User: The target is a DUF5615 domain-containing protein from Pseudomonadota: MWHPFPNLSNDEIRDLEREFKKKARFLVDENMGNDVAILLRDFGYNAIFVSEAGLTGFSDESVFAYAWKDSRIILTHDSDFLNDKQFPFSRNPGVIVLPGAEGDGSLEHAFSDLLRIVAPYGNAHIGSKIVVTQDRVWTIRGFIKAEGRHIEKRVKLKRNGEASVWKPLAP
The starting design is a 66-residue minibinder: NSEEELEEFKAFMNALLDILFALLKALVKKAKSKEEKKEIQKIAFQAFFALFDAEDEFEKEIEEKQ

Computed backbone of the complex, before any changes:
Amino acid sequence: MWHPFPNLSNDEIRDLEREFKKKARFLVDENMGNDVAILLRDFGYNAIFVSEAGLTGFSDESVFAYAWKDSRIILTHDSDFLNDKQFPFSRNPGVIVLPGAEGDGSLEHAFSDLLRIVAPYGNAHIGSKIVVTQDRVWTIRGFIKAEGRHIEKRVKLKRNGEASVWKPLAP
Amino acid sequence: NSEEELEEFKAFMNALLDILFALLKALVKKAKSKEEKKEIQKIAFQAFFALFDAEDEFEKEIEEKQ
Repeated sequence: MWHPFPNLSNDEIRDLEREFKKKARFLVDENMGNDVAILLRDFGYNAIFVSEAGLTGFSDESVFAYAWKDSRIILTHDSDFLNDKQFPFSRNPGVIVLPGAEGDGSLEHAFSDLLRIVAPYGNAHIGSKIVVTQDRVWTIRGFIKAEGRHIEKRVKLKRNGEASVWKPLAP
Repeated sequence: NSEEELEEFKAFMNALLDILFALLKALVKKAKSKEEKKEIQKIAFQAFFALFDAEDEFEKEIEEKQ
């Protein structure tokens, strides 16, 4: 069931964005295009494209291992990174799977939402696996090593800037 | 001290990983077939995870001494 997400003031969002930009580093996968890395750098993020890492044409496993070593969140259209046996959470640098482009600039919509969904959770998205659907639903999976359990959160961001969080029915 | 030992070990492991990535890139560049490139990367991937596991094991041992 969808519930209203708490509104943050513009000052709170700006502070969270500043802290996230200090820590977040991105590796833009081959299927996203170099323009995504340029866009992120224009927004002030540390982002590189796979060719700048020397990984053009390399396997997803090589990209995943490099991203872990260089502490970079992978931005990709490839859902293969979501396979937890092949790409374990114990070595997960962070993965955001964005919807496939259909020629409408859906990437810009995803990045206009990024700060409102990611920034309130600080570093929680580093080491997560995130799927963004075309209807702007963010499914965030993580693993809490100290508790030995997986977590899952769903956030929906509407075009008017309002956000909702999915909560299962209480028993 | 244990913190200094862990930092020295991590620096050593990071240097090994840099060498391994440089070697991987060189070997893939020289490979003559798609199948050979895939096999090289499979072996390198196993080596990366083995080094990551060694780092975790050393860190666990240091934490247990505290």
How does it sit on the target?

Reply: The binder has two helices, but no reliable placement on the target. All structures and effects discussed here come from a structural model, so they are plausible predictions that no measurement has checked.

User: Might the binder's D18Q+F45Y variant be expected to bind the target more poorly?

Reply: Yes, poorer binding is expected. The substitutions remove a negative charge from helix 1 and add a hydroxyl to a ring on helix 2. Neither design docks convincingly, so contacts cannot explain the decline. The start remains the reference, the best design so far, on which substitutions are made.

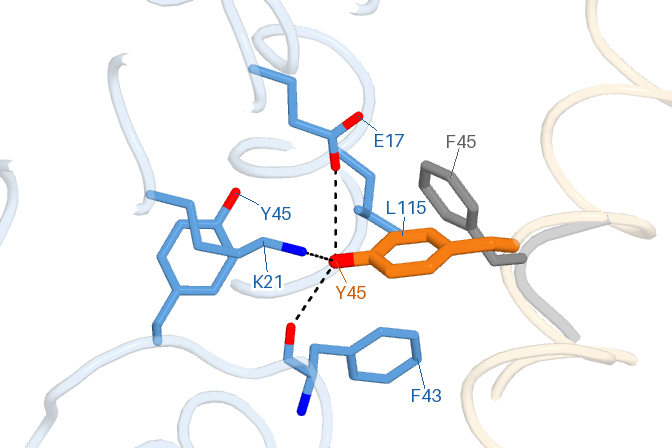
F45Y, with the old binder laid onto the new pose, shows the old side chain in gray, the new in orange, and target Glu17, Lys21, Phe43, Tyr45 and Leu115 in blue. Each close-up shows one of several predicted models, with close polar atoms joined by dashes; some don't hold up in repeat predictions, and the text doesn't count them.

User: Describe the predicted binding consequence of F52W.

Reply: Improvement. The binder now takes a defined position, with Trp52 on helix 2 lying against target Ala65, Trp68, Lys69 and Arg91. The larger indole probably anchors it by spanning a methyl group, an aromatic ring and the hydrocarbon stems of two basic residues. This design becomes the reference.

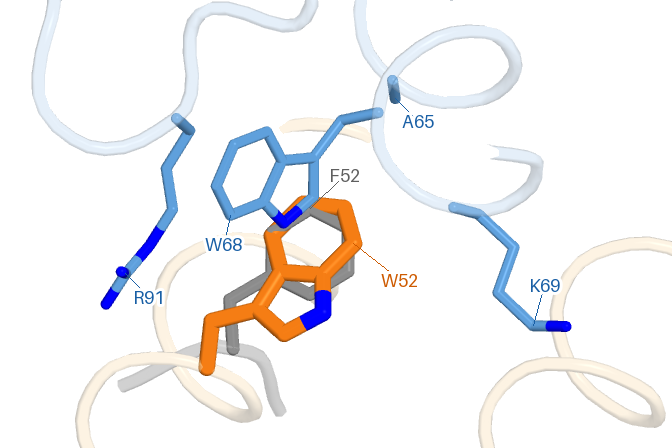
F52W is shown with target Ala65, Trp68, Lys69 and Arg91.

User: True or false: with Q41N, the binder is no longer predicted to bind as well as the reference.

Reply: True, it should bind far less well. Binder Gln41, on helix 2, touches target Phe58 and Ser59 and hydrogen-bonds to Ser62 and to both the backbone and side chain of Ser59. With asparagine, the placement becomes uncertain. The shorter amide may not reach those partners as this particular reference sits.

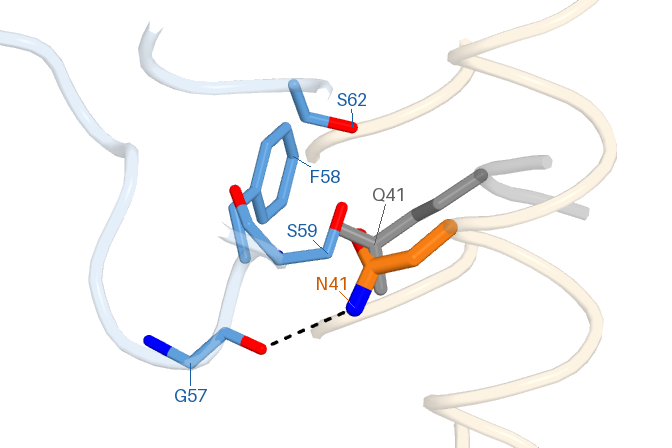
Q41N is shown with target Gly57, Phe58, Ser59 and Ser62.

User: What is the expected affinity change for F49Y+D56Q?

Reply: A large decrease. On the reference's helix 2, Phe49 rests against target Pro88 and Arg91, while Asp56 forms a salt bridge with that arginine. The variant finds no settled position. Losing the charge pair could be responsible, as could the added hydroxyl.

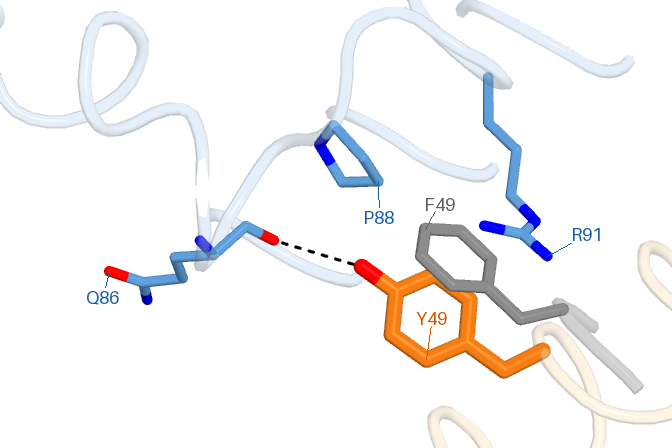
F49Y is shown with target Gln86, Pro88 and Arg91.

User: Describe the change in predicted affinity resulting from D18W+L24F.

Reply: Predicted affinity falls sharply. On binder helix 1, Asp18 pairs with target Lys69 and Leu24 leans on target Phe58. The variant no longer docks reliably, perhaps because tryptophan cannot form the salt bridge, or because the bulkier rings crowd the interface.

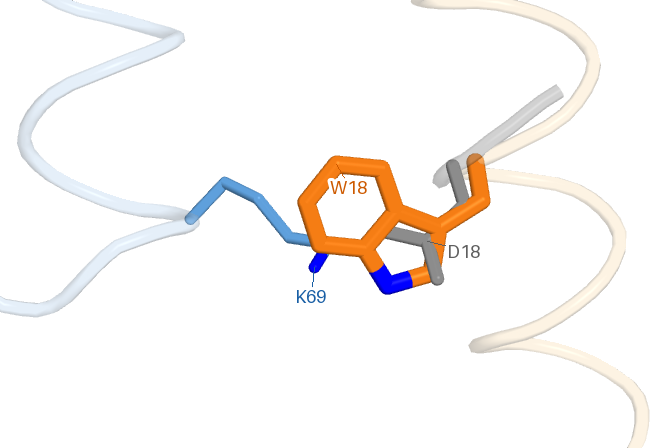
D18W is shown with target Lys69, the variant laid onto the reference's pose.

User: Might K25R be expected to weaken binding?

Reply: Yes, much poorer binding is expected. Binder Lys25, on helix 1, hydrogen-bonds to the backbone of target Ala53 and lies against Phe58. Arginine keeps the charge, yet the binder loses its defined placement, suggesting that the broad guanidinium group fits poorly where lysine's compact tip sits.

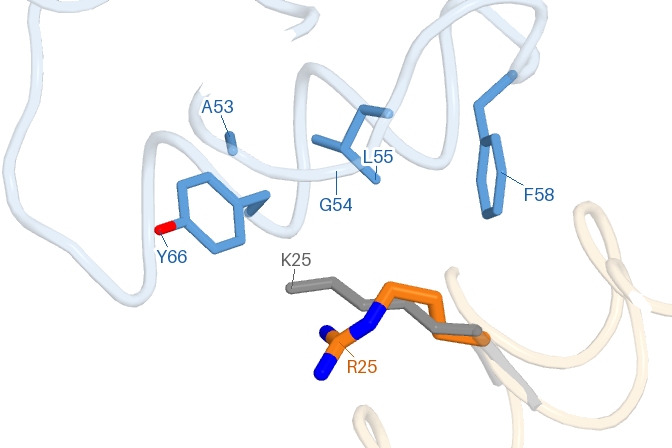
K25R is shown with target Ala53, Gly54, Leu55, Phe58 and Tyr66, the variant laid onto the reference's pose.

User: What is the predicted consequence of M13I+F45V+F49N?

Reply: Improvement, and a large one. Binder Phe45 touches target Glu61, Phe64 and Ala65, whereas Val45 meets only Glu61. Binder Asn49 trades a ring's packing against target Pro88 and Arg91 for a hydrogen bond to Arg91. Position 13, on helix 1, makes no lasting target contact with either side chain. Shedding two rings may let helix 2 settle more comfortably, though no single substitution can be credited. All three enter the reference.

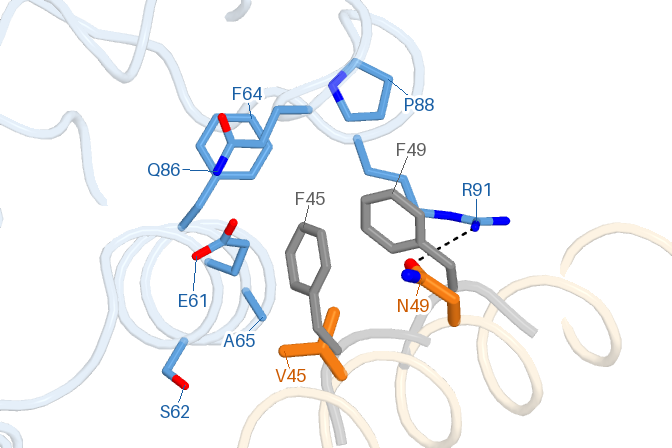
F45V+F49N is shown with target Glu61, Phe64, Ala65, Pro88 and Arg91.

User: True or false: with V45N+W52Y, the binder is expected to bind less well than the reference.

Reply: True, predicted binding is far weaker. Binder Asn45 keeps the contact with target Glu61 and adds a hydrogen bond to Ser62. Binder Tyr52, however, reaches only target Trp68 and Arg91, giving up Ala65 and Lys69. The smaller ring is a likely cause, although placing a polar group at 45 may also cost something.

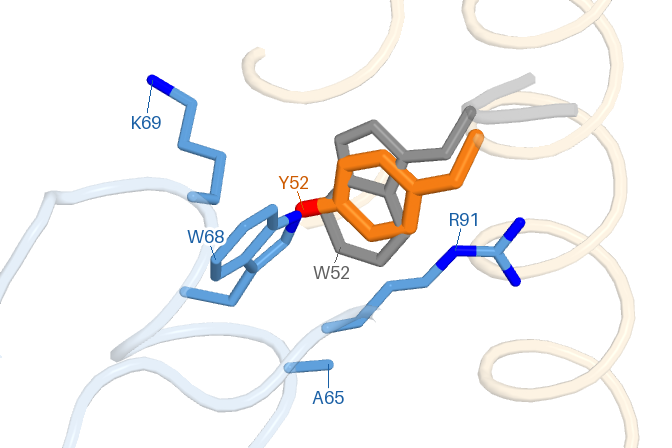
W52Y is shown with target Ala65, Trp68, Lys69 and Arg91.

User: What affinity change is expected for D18Q+F21M+D53Y?

Reply: A steep decrease. In the reference, Phe21 on helix 1 nestles against target Ala65, Tyr66 and Lys69, while binder Asp18 and Asp53 pair with target Lys69 and Arg91, respectively. Removing the ring and both charges leaves no dependable placement, and their individual costs cannot be separated.

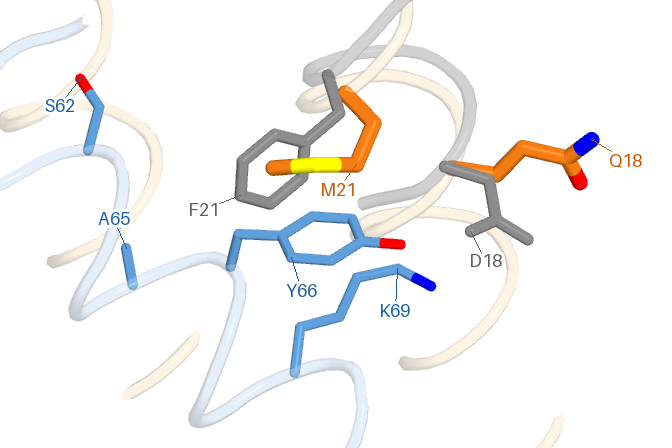
D18Q+F21M is shown with target Ser62, Ala65, Tyr66 and Lys69, the variant laid onto the reference's pose.

User: How does predicted affinity change with Q41N+Q46K?

Reply: Predicted affinity rises. Binder Asn41 loses glutamine's hydrogen bond to the target's Ser59 side chain, but keeps those to Ser62 and the Ser59 backbone and adds one to the Gly57 backbone. Binder Phe21, Val28 and Val45 gain packing against target Phe58, Gly57 and Ser62, respectively. Position 46, on helix 2, has no persistent target contact before or after.

Q41N alone is harmful in the earlier background, so context seems to matter. Perhaps the smaller residues at 45 and 49 now let a shorter amide draw close to the target's loop, though Lys46 may also contribute. Both substitutions join the reference.

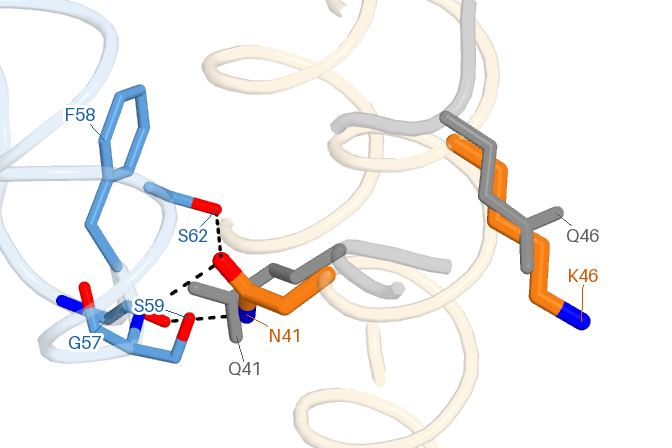
Q41N+Q46K is shown with target Gly57, Phe58, Ser59 and Ser62.

User: Might D18F+N41D be expected to bind more poorly?

Reply: Yes, far poorer binding is expected, and the docking becomes uncertain. Binder Phe18 cannot replace the salt bridge to target Lys69. Binder Asp41 resembles asparagine in shape, but its charged side chain cannot donate hydrogen bonds, which may disrupt the network with target Gly57, Ser59 and Ser62. Either change could explain the loss.

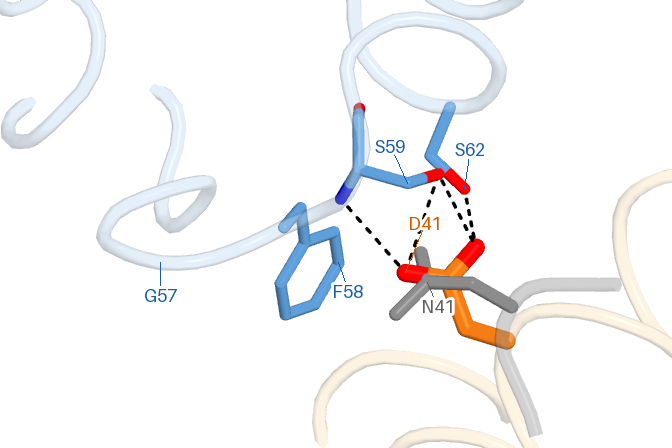
N41D is shown with target Gly57, Phe58, Ser59 and Ser62.

User: Describe the predicted binding consequence of N14E.

Reply: None. Binder Asn14, on helix 1, only grazes target Lys69, whereas Glu14 forms a salt bridge with it. That lysine already pairs with binder Asp18, so a second acid may add little. The reference keeps Asn14.

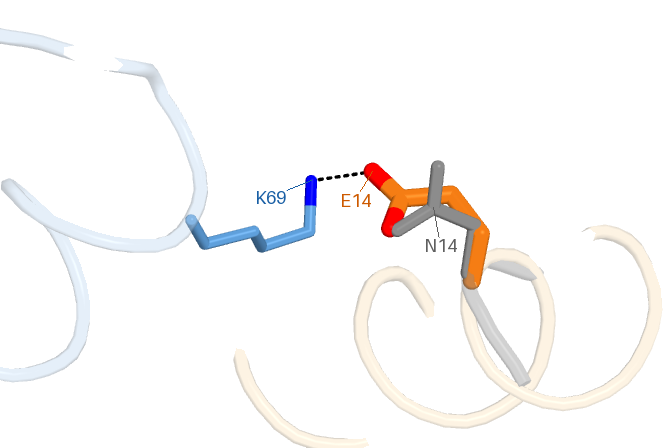
N14E is shown with target Lys69.

User: True or false: with F21L+L24I+F48L, modelled binding falls short of the reference.

Reply: True, it should bind much less well. Binder Leu21 keeps target Tyr66 and Lys69 but loses the ring's contacts with Phe58 and Ala65. Binder Ile24 still meets target Phe58, and Leu48 on helix 2 touches target Ser62 as well as Ala65.

Elsewhere, binder Lys25 gains contact with target Tyr66 and binder Glu55 pairs with target Arg91. However, binder Asn41 and Val45 lose their links to target Ser62, and Asn49 its bond to Arg91. The reshaped side chains seem to shift the fit despite remaining hydrophobic.

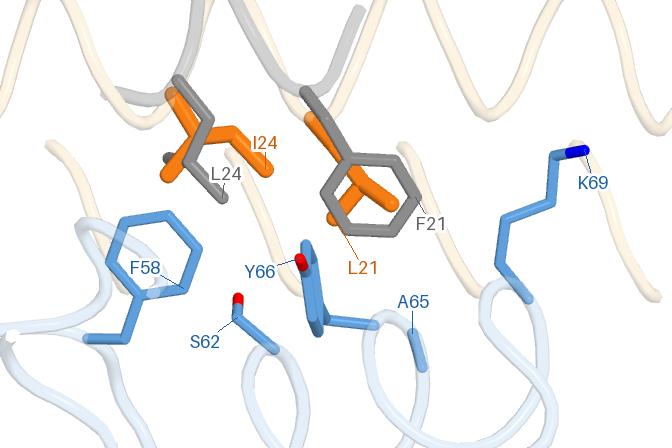
F21L+L24I is shown with target Phe58, Ser62, Ala65, Tyr66 and Lys69.

User: What is the expected affinity change for S2P+N14R+E61K?

Reply: A decrease. Binder positions 2 and 61 have no stable target contact in either design. Arg14 lies along target Trp68 and Lys69, where asparagine only brushes the lysine, and binder Leu17, Asp18 and Phe21 also gain packing. On helix 2, however, Val45, Asn49 and Trp52 lose contacts with target Ser62, Arg91 and Lys69, respectively. Helix 1 may gain at helix 2's expense, but the responsible substitution is unclear.

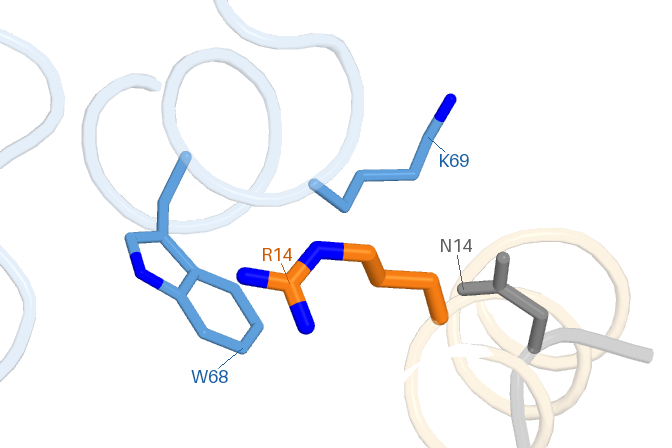
N14R is shown with target Trp68 and Lys69.

User: Describe the change in predicted affinity resulting from D53Q.

Reply: Predicted affinity holds about steady. Binder Asp53's salt bridge to target Arg91 gives way to a glancing contact, and binder Asn49 loses its hydrogen bond there, while Asn14 gains contact with target Lys69. Binder Asp56 still pairs with Arg91, which may make the charge at 53 dispensable. The reference is unchanged.

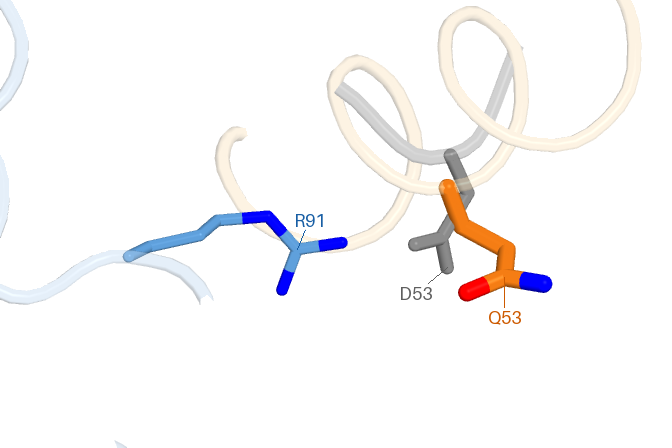
D53Q is shown with target Arg91.

User: Might N41E+W52F be expected to bind the target more poorly?

Reply: Yes, much poorer binding is expected. Binder Glu41 hydrogen-bonds to target Ser59 and Ser62 but misses the Gly57 backbone. Binder Phe21 and Lys25 lose target Phe58, and Val28 loses Gly57. Binder Phe52, like tyrosine before it, keeps target Trp68 and Arg91 but drops Ala65 and Lys69. Both the loop and helix contacts appear to loosen.

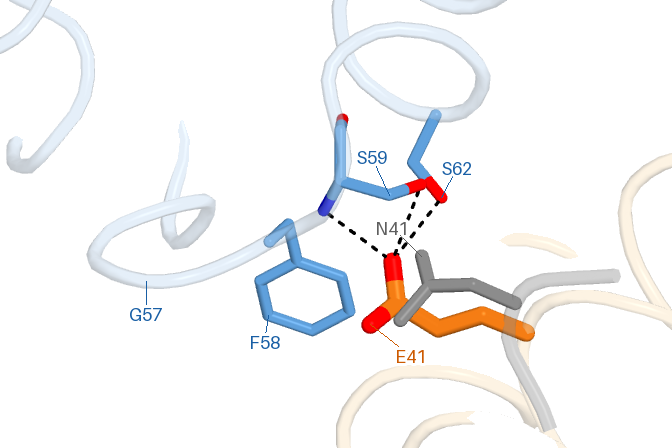
N41E is shown with target Gly57, Phe58, Ser59 and Ser62.

User: Which design is best overall?

Reply: The reference carrying M13I+Q41N+F45V+Q46K+F49N+F52W has a confidently modelled interface and is predicted to bind far better than the start. Its sequence is: NSEEELEEFKAFINALLDILFALLKALVKKAKSKEEKKEINKIAVKAFNALWDAEDEFEKEIEEKQ

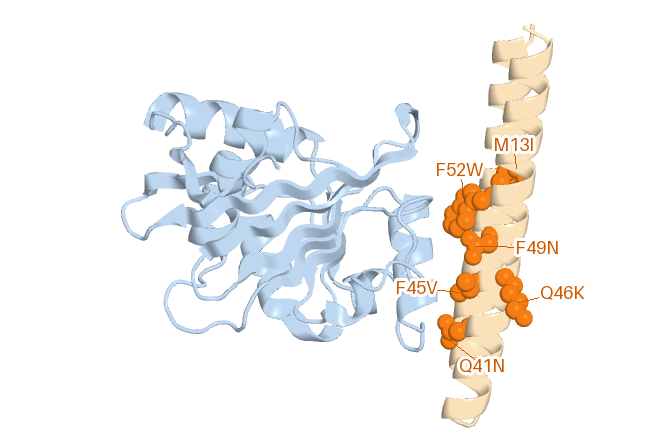
The final complex shows the target in pale blue and the binder in pale orange, with side chains that differ from the start as orange spheres.

User: What does this target want from a binder?

Reply: The predictions favor tryptophan at binder position 52, covering target Ala65, Trp68, Lys69 and Arg91. Around target Phe58, they favor keeping binder Phe21, Leu24 and especially Lys25, with Val28 also packing there and Phe48 resting on target Ala65. Binder position 41 seems to need a neutral amide for hydrogen bonding to the target's loop, with asparagine favored alongside the small Val45, polar Asn49, Ile13 and Lys46.

They also favor retaining binder Asp18 and Asp56 opposite target Lys69 and Arg91, although that evidence comes from combined substitutions. An acid at 14 or 53 appears optional. The predictions argue against arginine at 25 and smaller rings at 52, and, less certainly, against acids at 41 and nonaromatic side chains at 21.